Biochemist: A glycine set between two glutamates marks this site on the target, an ATP-cone domain-containing protein from Candidatus Saccharibacteria. The binder is a nanobody, and numbering runs sequentially along each chain, without an antibody scheme.

The target sequence is MVDTMLVKRGGGLEAYDPAKLRSSLAAACKSVRAPEGEAETSAALAVARVERWLMGRPEVTTADIRRKAAEALVVYNPEAAYIYQQHKNIS

The starting nanobody is QVQLQESGGGLVQPGGSLRLSCAASGSISSIKYMGWYRQPPGKQREWVATILSDGDIAYADSVKGRFAISRDNAKNTVYLQMNDLKPEDTAVYYCNAAWKGSESWGQGTQVTVSS

The two are predicted to dock like this:
């Protein structure tokens, strides 16, 4: 389990939540009409890529994790990655 | 088009094991992802595990360490080895294959974990 903290724009801390990230990425995929299976798979694999980057990092900014999540999602669904970057509170 | 045929379901006692198979046929070279989903009684279908054509694997948290997905490229078959089965694993298990913008589902195979 990754134990990274997210440093929010205002300076507050939030624990990294993989289920929350996965839901947001899947929602972005569904918003561009990806089938349910593709959306869930793309999100899960993108989260796995983000978590490999998070290993050994006790803190990252929310902007960093959003950027890394979008980069990871591009591999599977570039259109969804663009939508994800444009929306602050998807899901 | 891609056709999927699941097999391997059945009745098993808690702590037991089952191995599901999903054979793919048709336009299989376009497949990017194959995976397993399940629909427990009275609940929505949920993701279980996925394997990519390059061998990357992801699992749902509820099955990590107990289930293993694998692929035999020569047979165009994906397997789900299910160990340490629990009553909450009871569900219809569906095979899914996906590529850009499209997907296929199998008919499902029943797995029942009960004393």
């Amino acid at each position: 389990m990754v134990d990274t903290m997210l440093v929010k724009r205002g300076g507050g801390l939030e624990a990294y939540d993989p289920a929350k990230l996965r839901s947001s990425l899947a929602a972005a995929c569904k918003s561009v009409r990806a089938p349910e299976g593709e959306a869930e798979t793309s999100a899960a694999l993108a989260v796995a890529r983000v978590e490999r980057w998070l290993m050994g990092r006790p803190e990252v900014t929310t902007a960093d994790i959003r950027r890394k999540a979008a980069e990871a999602l591009v591999v599977y669904n570039p259109e969804a990655a663009y939508i994800y970057q444009q929306h602050k509170n998807i899901s | 088009q891609v056709q999927l045929q699941e097999s391997g379901g059945g009745l098993v006692q808690p702590g037991g094991s089952l191995r599901l198979s999903c054979a793919a046929s048709g336009s299989i070279s376009s497949i990017k992802y194959m995976g397993w989903y399940r629909q427990p009684p009275g609940k929505q279908r949920e993701w279980v595990a996925t394997i990519l054509s390059d061998g990357d694997i992801a699992y749902a948290d509820s099955v990590k360490g107990r289930f293993a997905i694998s692929r035999d490229n020569a047979k165009n078959t994906v397997y789900l080895q299910m160990n340490d089965l629990k009553p909450e694993d009871t569900a219809v298990y569906y095979c899914n294959a996906a590529w850009k913008g499209s997907e296929s589902w199998g008919q499902g195979t029943q797995v029942t974990v009960s004393s």

How do they meet?

Structural biologist: The structures and outcomes here all come from computation, not experiment. That glycine is target G37, whose backbone forms hydrogen bonds with binder Y37 and E103. Binder E103 also rests against target P35, and binder R45 makes a salt bridge with target E36. Along the target's helix, binder W47 covers E40 and A44, binder T50 hydrogen-bonds to T41, and binder L52 leans on L45.

Biochemist: Does K to S at position 100 hurt or help binding?

Structural biologist: Neither, by prediction. This CDR3 lysine only grazes target E38, and serine has no lasting contact. The opposite charges apparently contribute little here. The starting design stays.

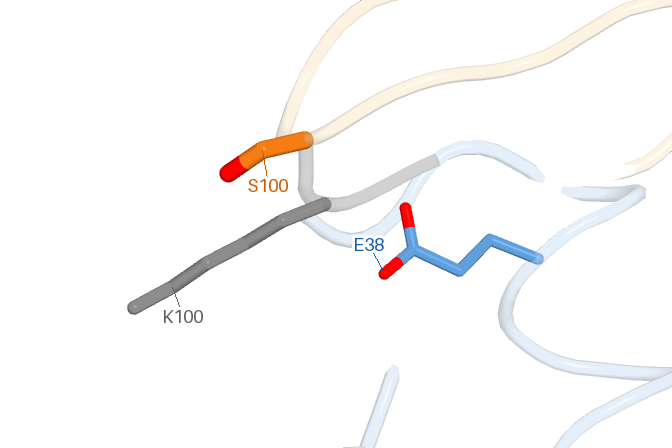
K to S at position 100, with the old side chain in gray, the new one in orange and target E38 in blue. These views use one predicted model apiece and draw its polar contacts as dashes; the description keeps to bonds found in a majority of the models.

Biochemist: Should S to N at position 102 be considered a gain-of-binding variant?

Structural biologist: No, predicted binding is unchanged. Both small polar residues just brush target P35 from CDR3, and the amide finds no new partner. Serine remains.

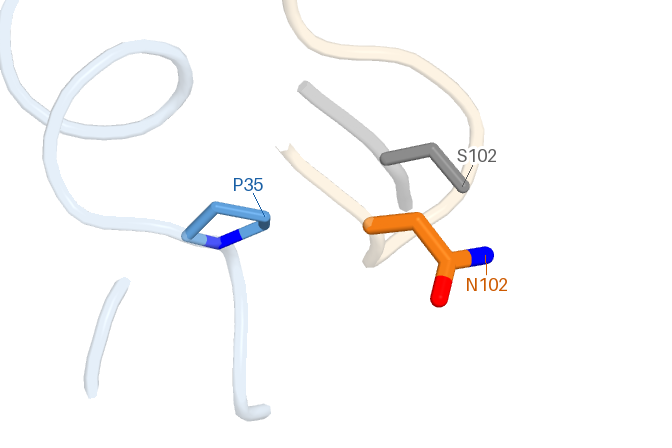
S to N at position 102, shown with target P35.

Biochemist: True or false: D to V at position 56 would favor binding.

Structural biologist: False; binding is expected to be unaffected. The CDR2 aspartate skims target Y76, while valine skims target L45. One marginal contact replaces another, and the substitution is left behind.

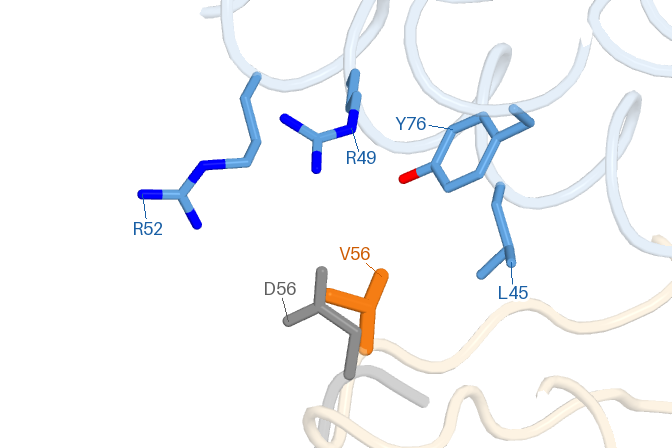
D to V at position 56, with target L45, R49, R52 and Y76.

Biochemist: Any benefit from Y to E at position 33 together with S to N at position 102?

Structural biologist: None. The pair is a predicted liability and is dropped. Binder Y33, in CDR1, lightly touches target T41, as binder S102 does target P35, but the variant cannot be placed reliably. Since the asparagine is neutral alone, suspicion falls on position 33, where an acid replaces an aromatic ring near an already acidic surface.

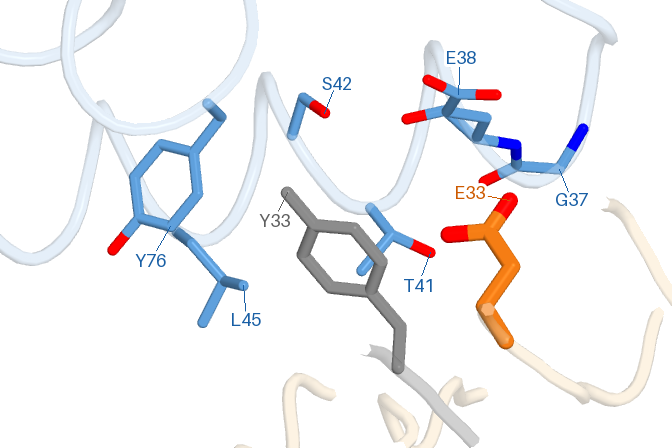
Y to E at position 33, with target residues including G37, E38 and T41.

Biochemist: Does W to F at position 99 help or hurt?

Structural biologist: It hurts predicted binding, so tryptophan stays. This CDR3 residue has only a glancing contact with target E38, and the variant has no dependable binding arrangement. The contacts don't explain the loss, though the larger ring might support the loop's shape.

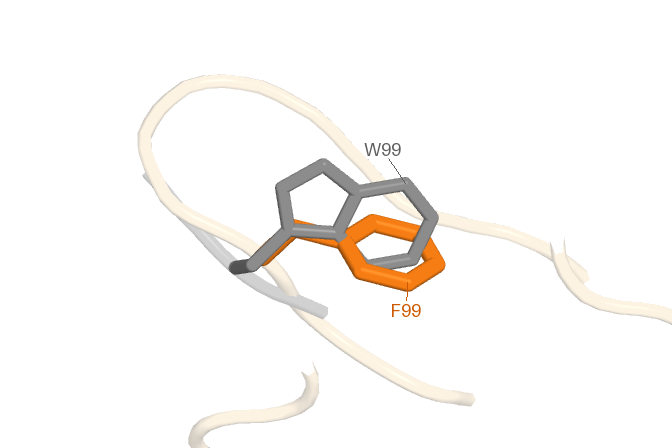
W to F at position 99, with the variant overlaid on the earlier design's pose and no target residue near enough to draw.

Biochemist: Would N to Y at position 96 count as a gain of binding?

Structural biologist: No, it is computed to be neutral and is not kept. At the base of CDR3, asparagine hardly reaches target G37, whereas tyrosine lies against it and hydrogen-bonds to its backbone. Binder Y33 also gains a hydrogen bond to target S42. Added contacts need not make a better design.

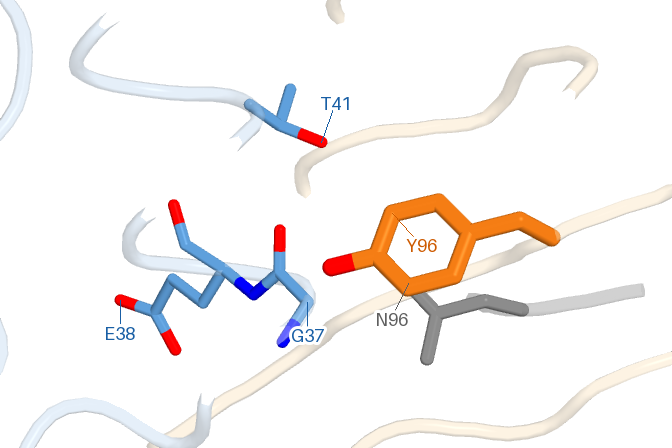
N to Y at position 96, with target G37, E38 and T41.

Biochemist: True or false: relative to the best design so far, E to Q at position 103 would favor binding.

Structural biologist: False; it is predicted to disfavor binding. The CDR3 glutamate rests on target P35 and hydrogen-bonds to the backbone of target G37. With glutamine, the nanobody's placement becomes uncertain. A neutral amide may be a poorer partner for that backbone than a carboxylate of similar size. Glutamate stays.

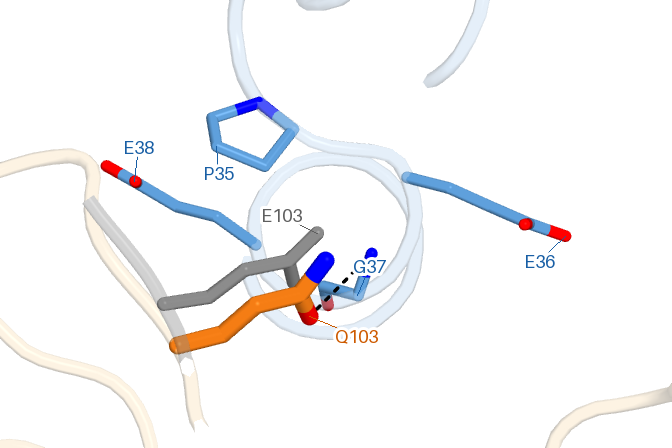
E to Q at position 103, with target P35, E36, G37 and E38.

Biochemist: Is there any binding benefit from D to Y at position 56?

Structural biologist: None; it is a liability in the prediction and is set aside. Aspartate makes faint contact with target Y76, and the tyrosine variant yields no trustworthy complex. Since valine is tolerated here, the ring's bulk is a likelier cause than the lost charge.

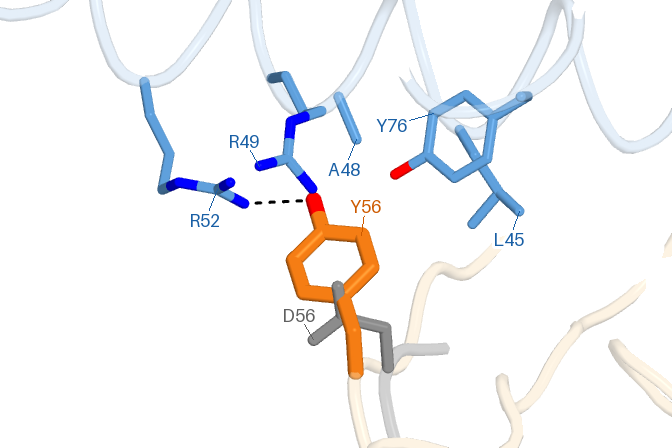
D to Y at position 56, with target L45, A48, R49, R52 and Y76.

Biochemist: Tell me whether L to V at position 52 hurts or helps.

Structural biologist: It helps predicted binding, and this variant becomes the best design so far. Both residues sit against target L45 from CDR2, so the contacts alone don't explain the gain. Valine branches at its beta carbon, next to the backbone, and its more restricted shape may fit that leucine better.

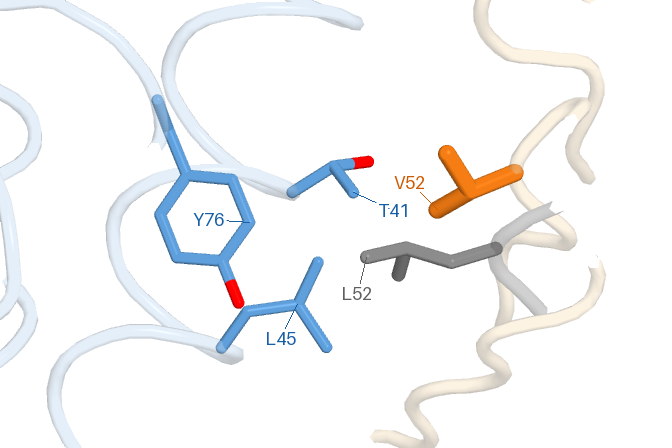
L to V at position 52, with target T41, L45 and Y76.

Biochemist: Is A to F at position 98, with G to D at position 101, a gain-of-binding variant?

Structural biologist: No, it suffers a large predicted loss, and neither substitution is kept. In CDR3, binder A98 fits against target G37 and E38, while binder G101 grazes target P35 and E38. The variant has no reliable placement. Phenylalanine may crowd the site and aspartate may repel target E38, but their effects can't be separated.

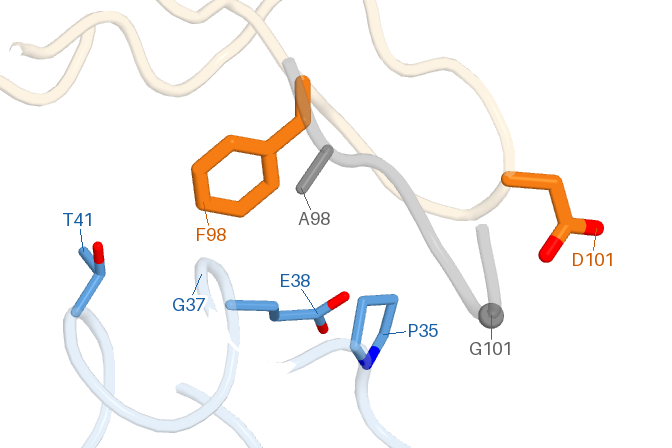
A to F at position 98 and G to D at position 101, with target P35, G37, E38 and T41.

Biochemist: True or false: A to G at position 98 would favor binding.

Structural biologist: True, as modelled, and the glycine is carried forward with V52. It gives up alanine's contacts with target G37 and E38. Binder Y33, however, leaves target T41 to lie on G37 and hydrogen-bond to the backbone of E38. Removing a methyl group plausibly lets the ring settle where the target has no side chain in the way.

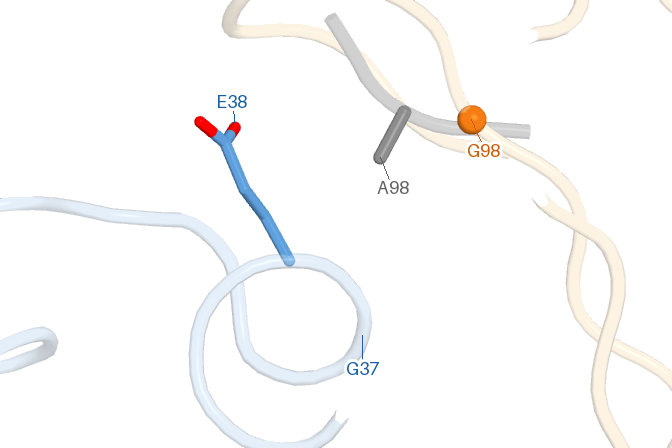
A to G at position 98, with target G37 and E38.

Biochemist: Any benefit from S to F at position 102 plus E to N at position 103?

Structural biologist: None. Predicted binding is far worse, and the pair is discarded. Position 102 trades a faint contact with target P35 for one with E38. Binder E103 lies against P35 and by now hydrogen-bonds to the backbones of target E36 and G37, whereas the shorter asparagine only skims that stretch.

Elsewhere, binder Y33 gains contact with target T41 and binder Y37 with target G37, but binder W47, D61 and W105 lose target R22, P18 and E36, respectively. This suggests that the whole nanobody shifts, though neither substitution can be blamed alone.

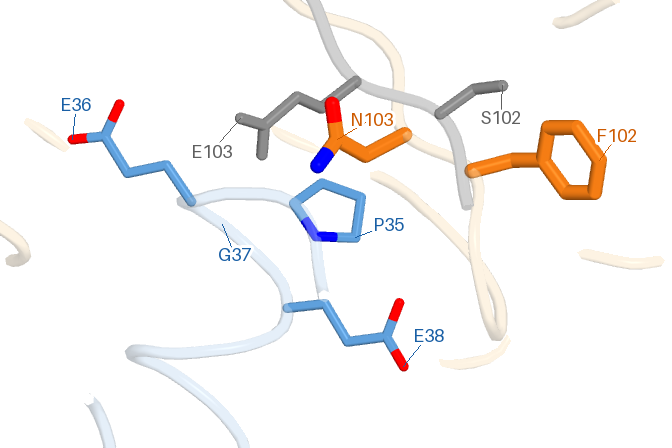
S to F at position 102 and E to N at position 103, with target P35, E36, G37 and E38.

Biochemist: Do D to S at position 54 and D to E at position 56 together hurt or help?

Structural biologist: They help, by prediction, and both join the best design so far. Position 54 in CDR2 has no stable target contact either way. At 56, aspartate only brushes target L45, while glutamate, one carbon longer, hydrogen-bonds to target Y76. Binder V52 and A58 pick up packing with target L45 and A44, respectively, and binder Y37 loses its contact with target E36. The extra reach is an appealing explanation, but the serine may contribute too.

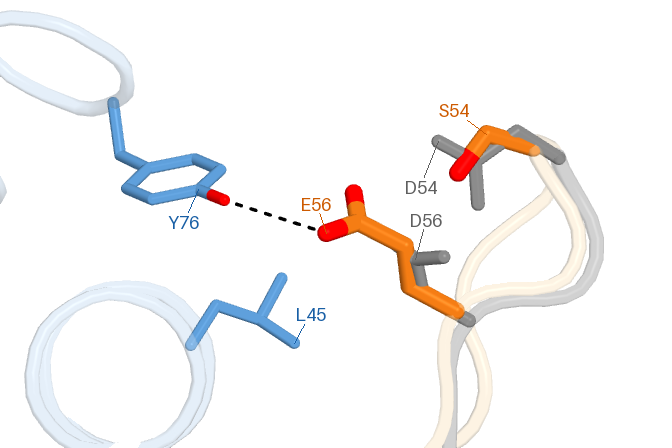
D to S at position 54 and D to E at position 56, with target L45 and Y76.

Biochemist: Should T to V at position 50 be called a gain of binding?

Structural biologist: No, modelled binding is about the same, and threonine stays. Valine preserves this CDR2 position's packing against target T41 but loses the hydrogen bond. The two side chains are similar in shape, so fit probably matters more than the hydroxyl.

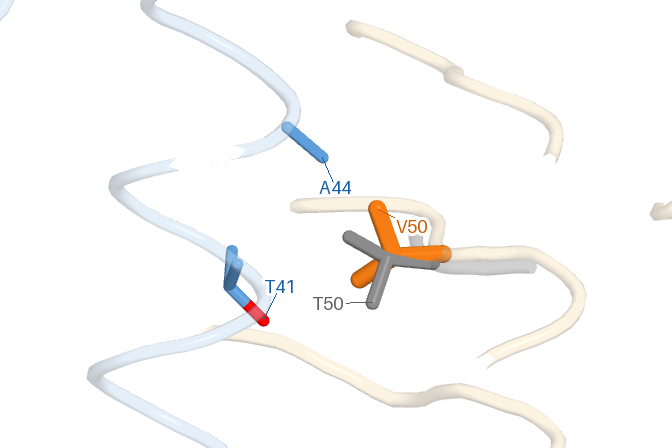
T to V at position 50, with target T41 and A44.

Biochemist: True or false: E to V at position 56 would favor binding.

Structural biologist: False; it is expected to weaken binding, so glutamate is retained. The hydrogen bond to target Y76 gives way to a slight touch on target L45. Valine earlier matches aspartate but now falls short of glutamate, which suggests that a polar group is useful here when it reaches a partner.

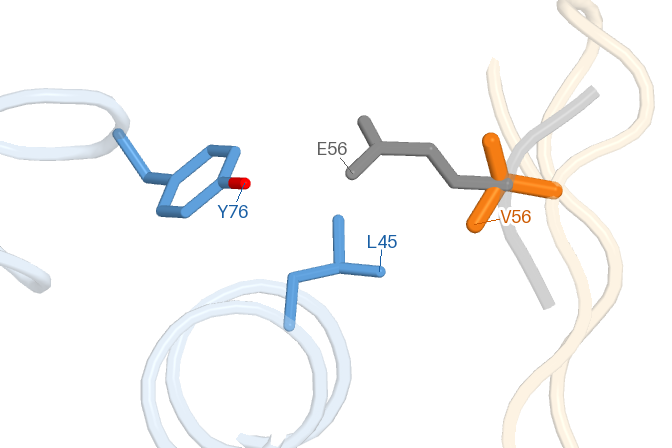
E to V at position 56, with target L45 and Y76.

Biochemist: Does V to I at position 52 bring any benefit?

Structural biologist: Yes, a predicted benefit, making this the best design so far. Isoleucine keeps the contact with target L45, and binder T50 now meets that leucine too. Isoleucine has leucine's size and valine's beta branching, so the results at this position seem to reflect shape more than size alone.

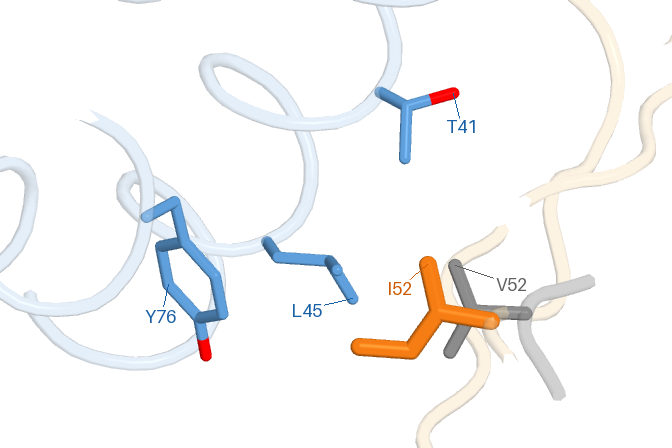
V to I at position 52, with target T41, L45 and Y76.

Biochemist: Does E to G at position 103 hurt or help?

Structural biologist: Neither, in the prediction, and glutamate stays. Glycine loses the contact with target P35 and the hydrogen bonds to the backbones of E36 and G37, while binder Y33 gains contact with target T41. So those bonds appear dispensable in this design. Perhaps having no side chain costs less than having an ill-matched amide, although the glutamine and asparagine variants have different backgrounds.

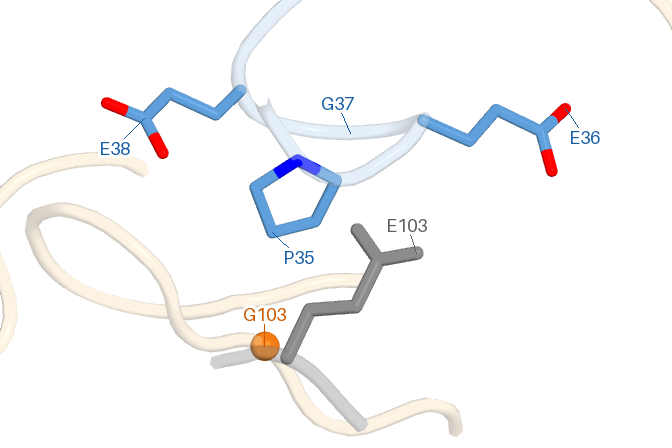
E to G at position 103, with target P35, E36, G37 and E38.

Biochemist: Should G to N at position 101 be considered a gain-of-binding variant?

Structural biologist: No, the computed effect is neutral, so glycine remains. Its backbone hydrogen bond to target E38 is replaced by light contacts with target R33, P35 and E38. This part of CDR3 seems able to accommodate a modest uncharged side chain.

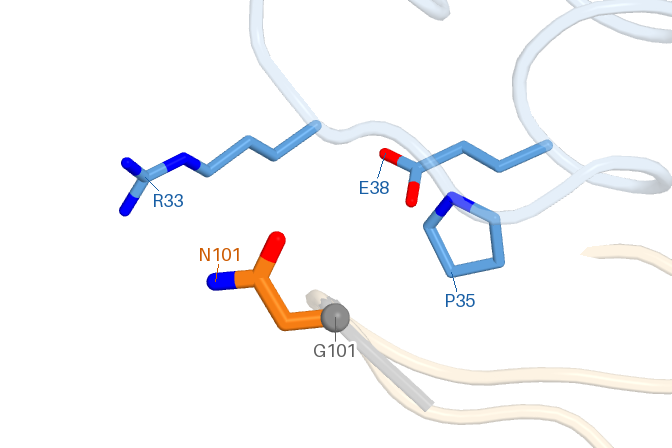
G to N at position 101, with target R33, P35 and E38.

Biochemist: Which design is best overall?

Structural biologist: The one carrying L to I at position 52, D to S at position 54, D to E at position 56 and A to G at position 98. Its predicted binding is far better than the starting design's, and its interface is modelled with confidence.

Its sequence is QVQLQESGGGLVQPGGSLRLSCAASGSISSIKYMGWYRQPPGKQREWVATIISSGEIAYADSVKGRFAISRDNAKNTVYLQMNDLKPEDTAVYYCNAGWKGSESWGQGTQVTVSS

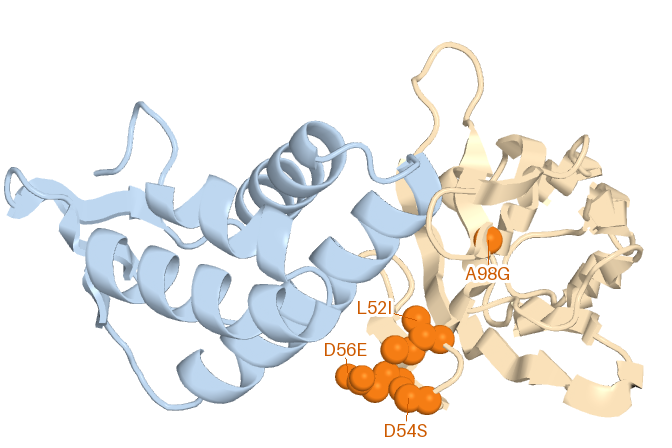
The whole final complex, with the target in pale blue, the binder in pale orange and side chains that differ from the start as orange spheres.

Biochemist: So what does this target want from a binder?

Structural biologist: The predictions favor a close fit to the backbone around target G37, with an aromatic Y33 on the binder and a glycine at 98 that appears to leave it room. At target L45, they favor a beta-branched hydrophobic residue at binder position 52, ideally isoleucine, beside threonine or valine at 50. At 56 they favor glutamate, which in the final model hydrogen-bonds to target Y76 and forms a salt bridge with target R49.

The framework carries part of the modelled interface as well, though no variant probes it. Binder W47 lies against target R22 and A44, and binder R45 and K64 form salt bridges with target E36 and E51, respectively.

In CDR3, the predictions favor keeping W99 and accept either glutamate or glycine at 103. They argue against glutamine at 103, tyrosine or valine at 56 and probably an acid at 33. Most strongly, they disfavor pairing F98 with D101, or F102 with N103, in the binder loop that faces the target's glycine.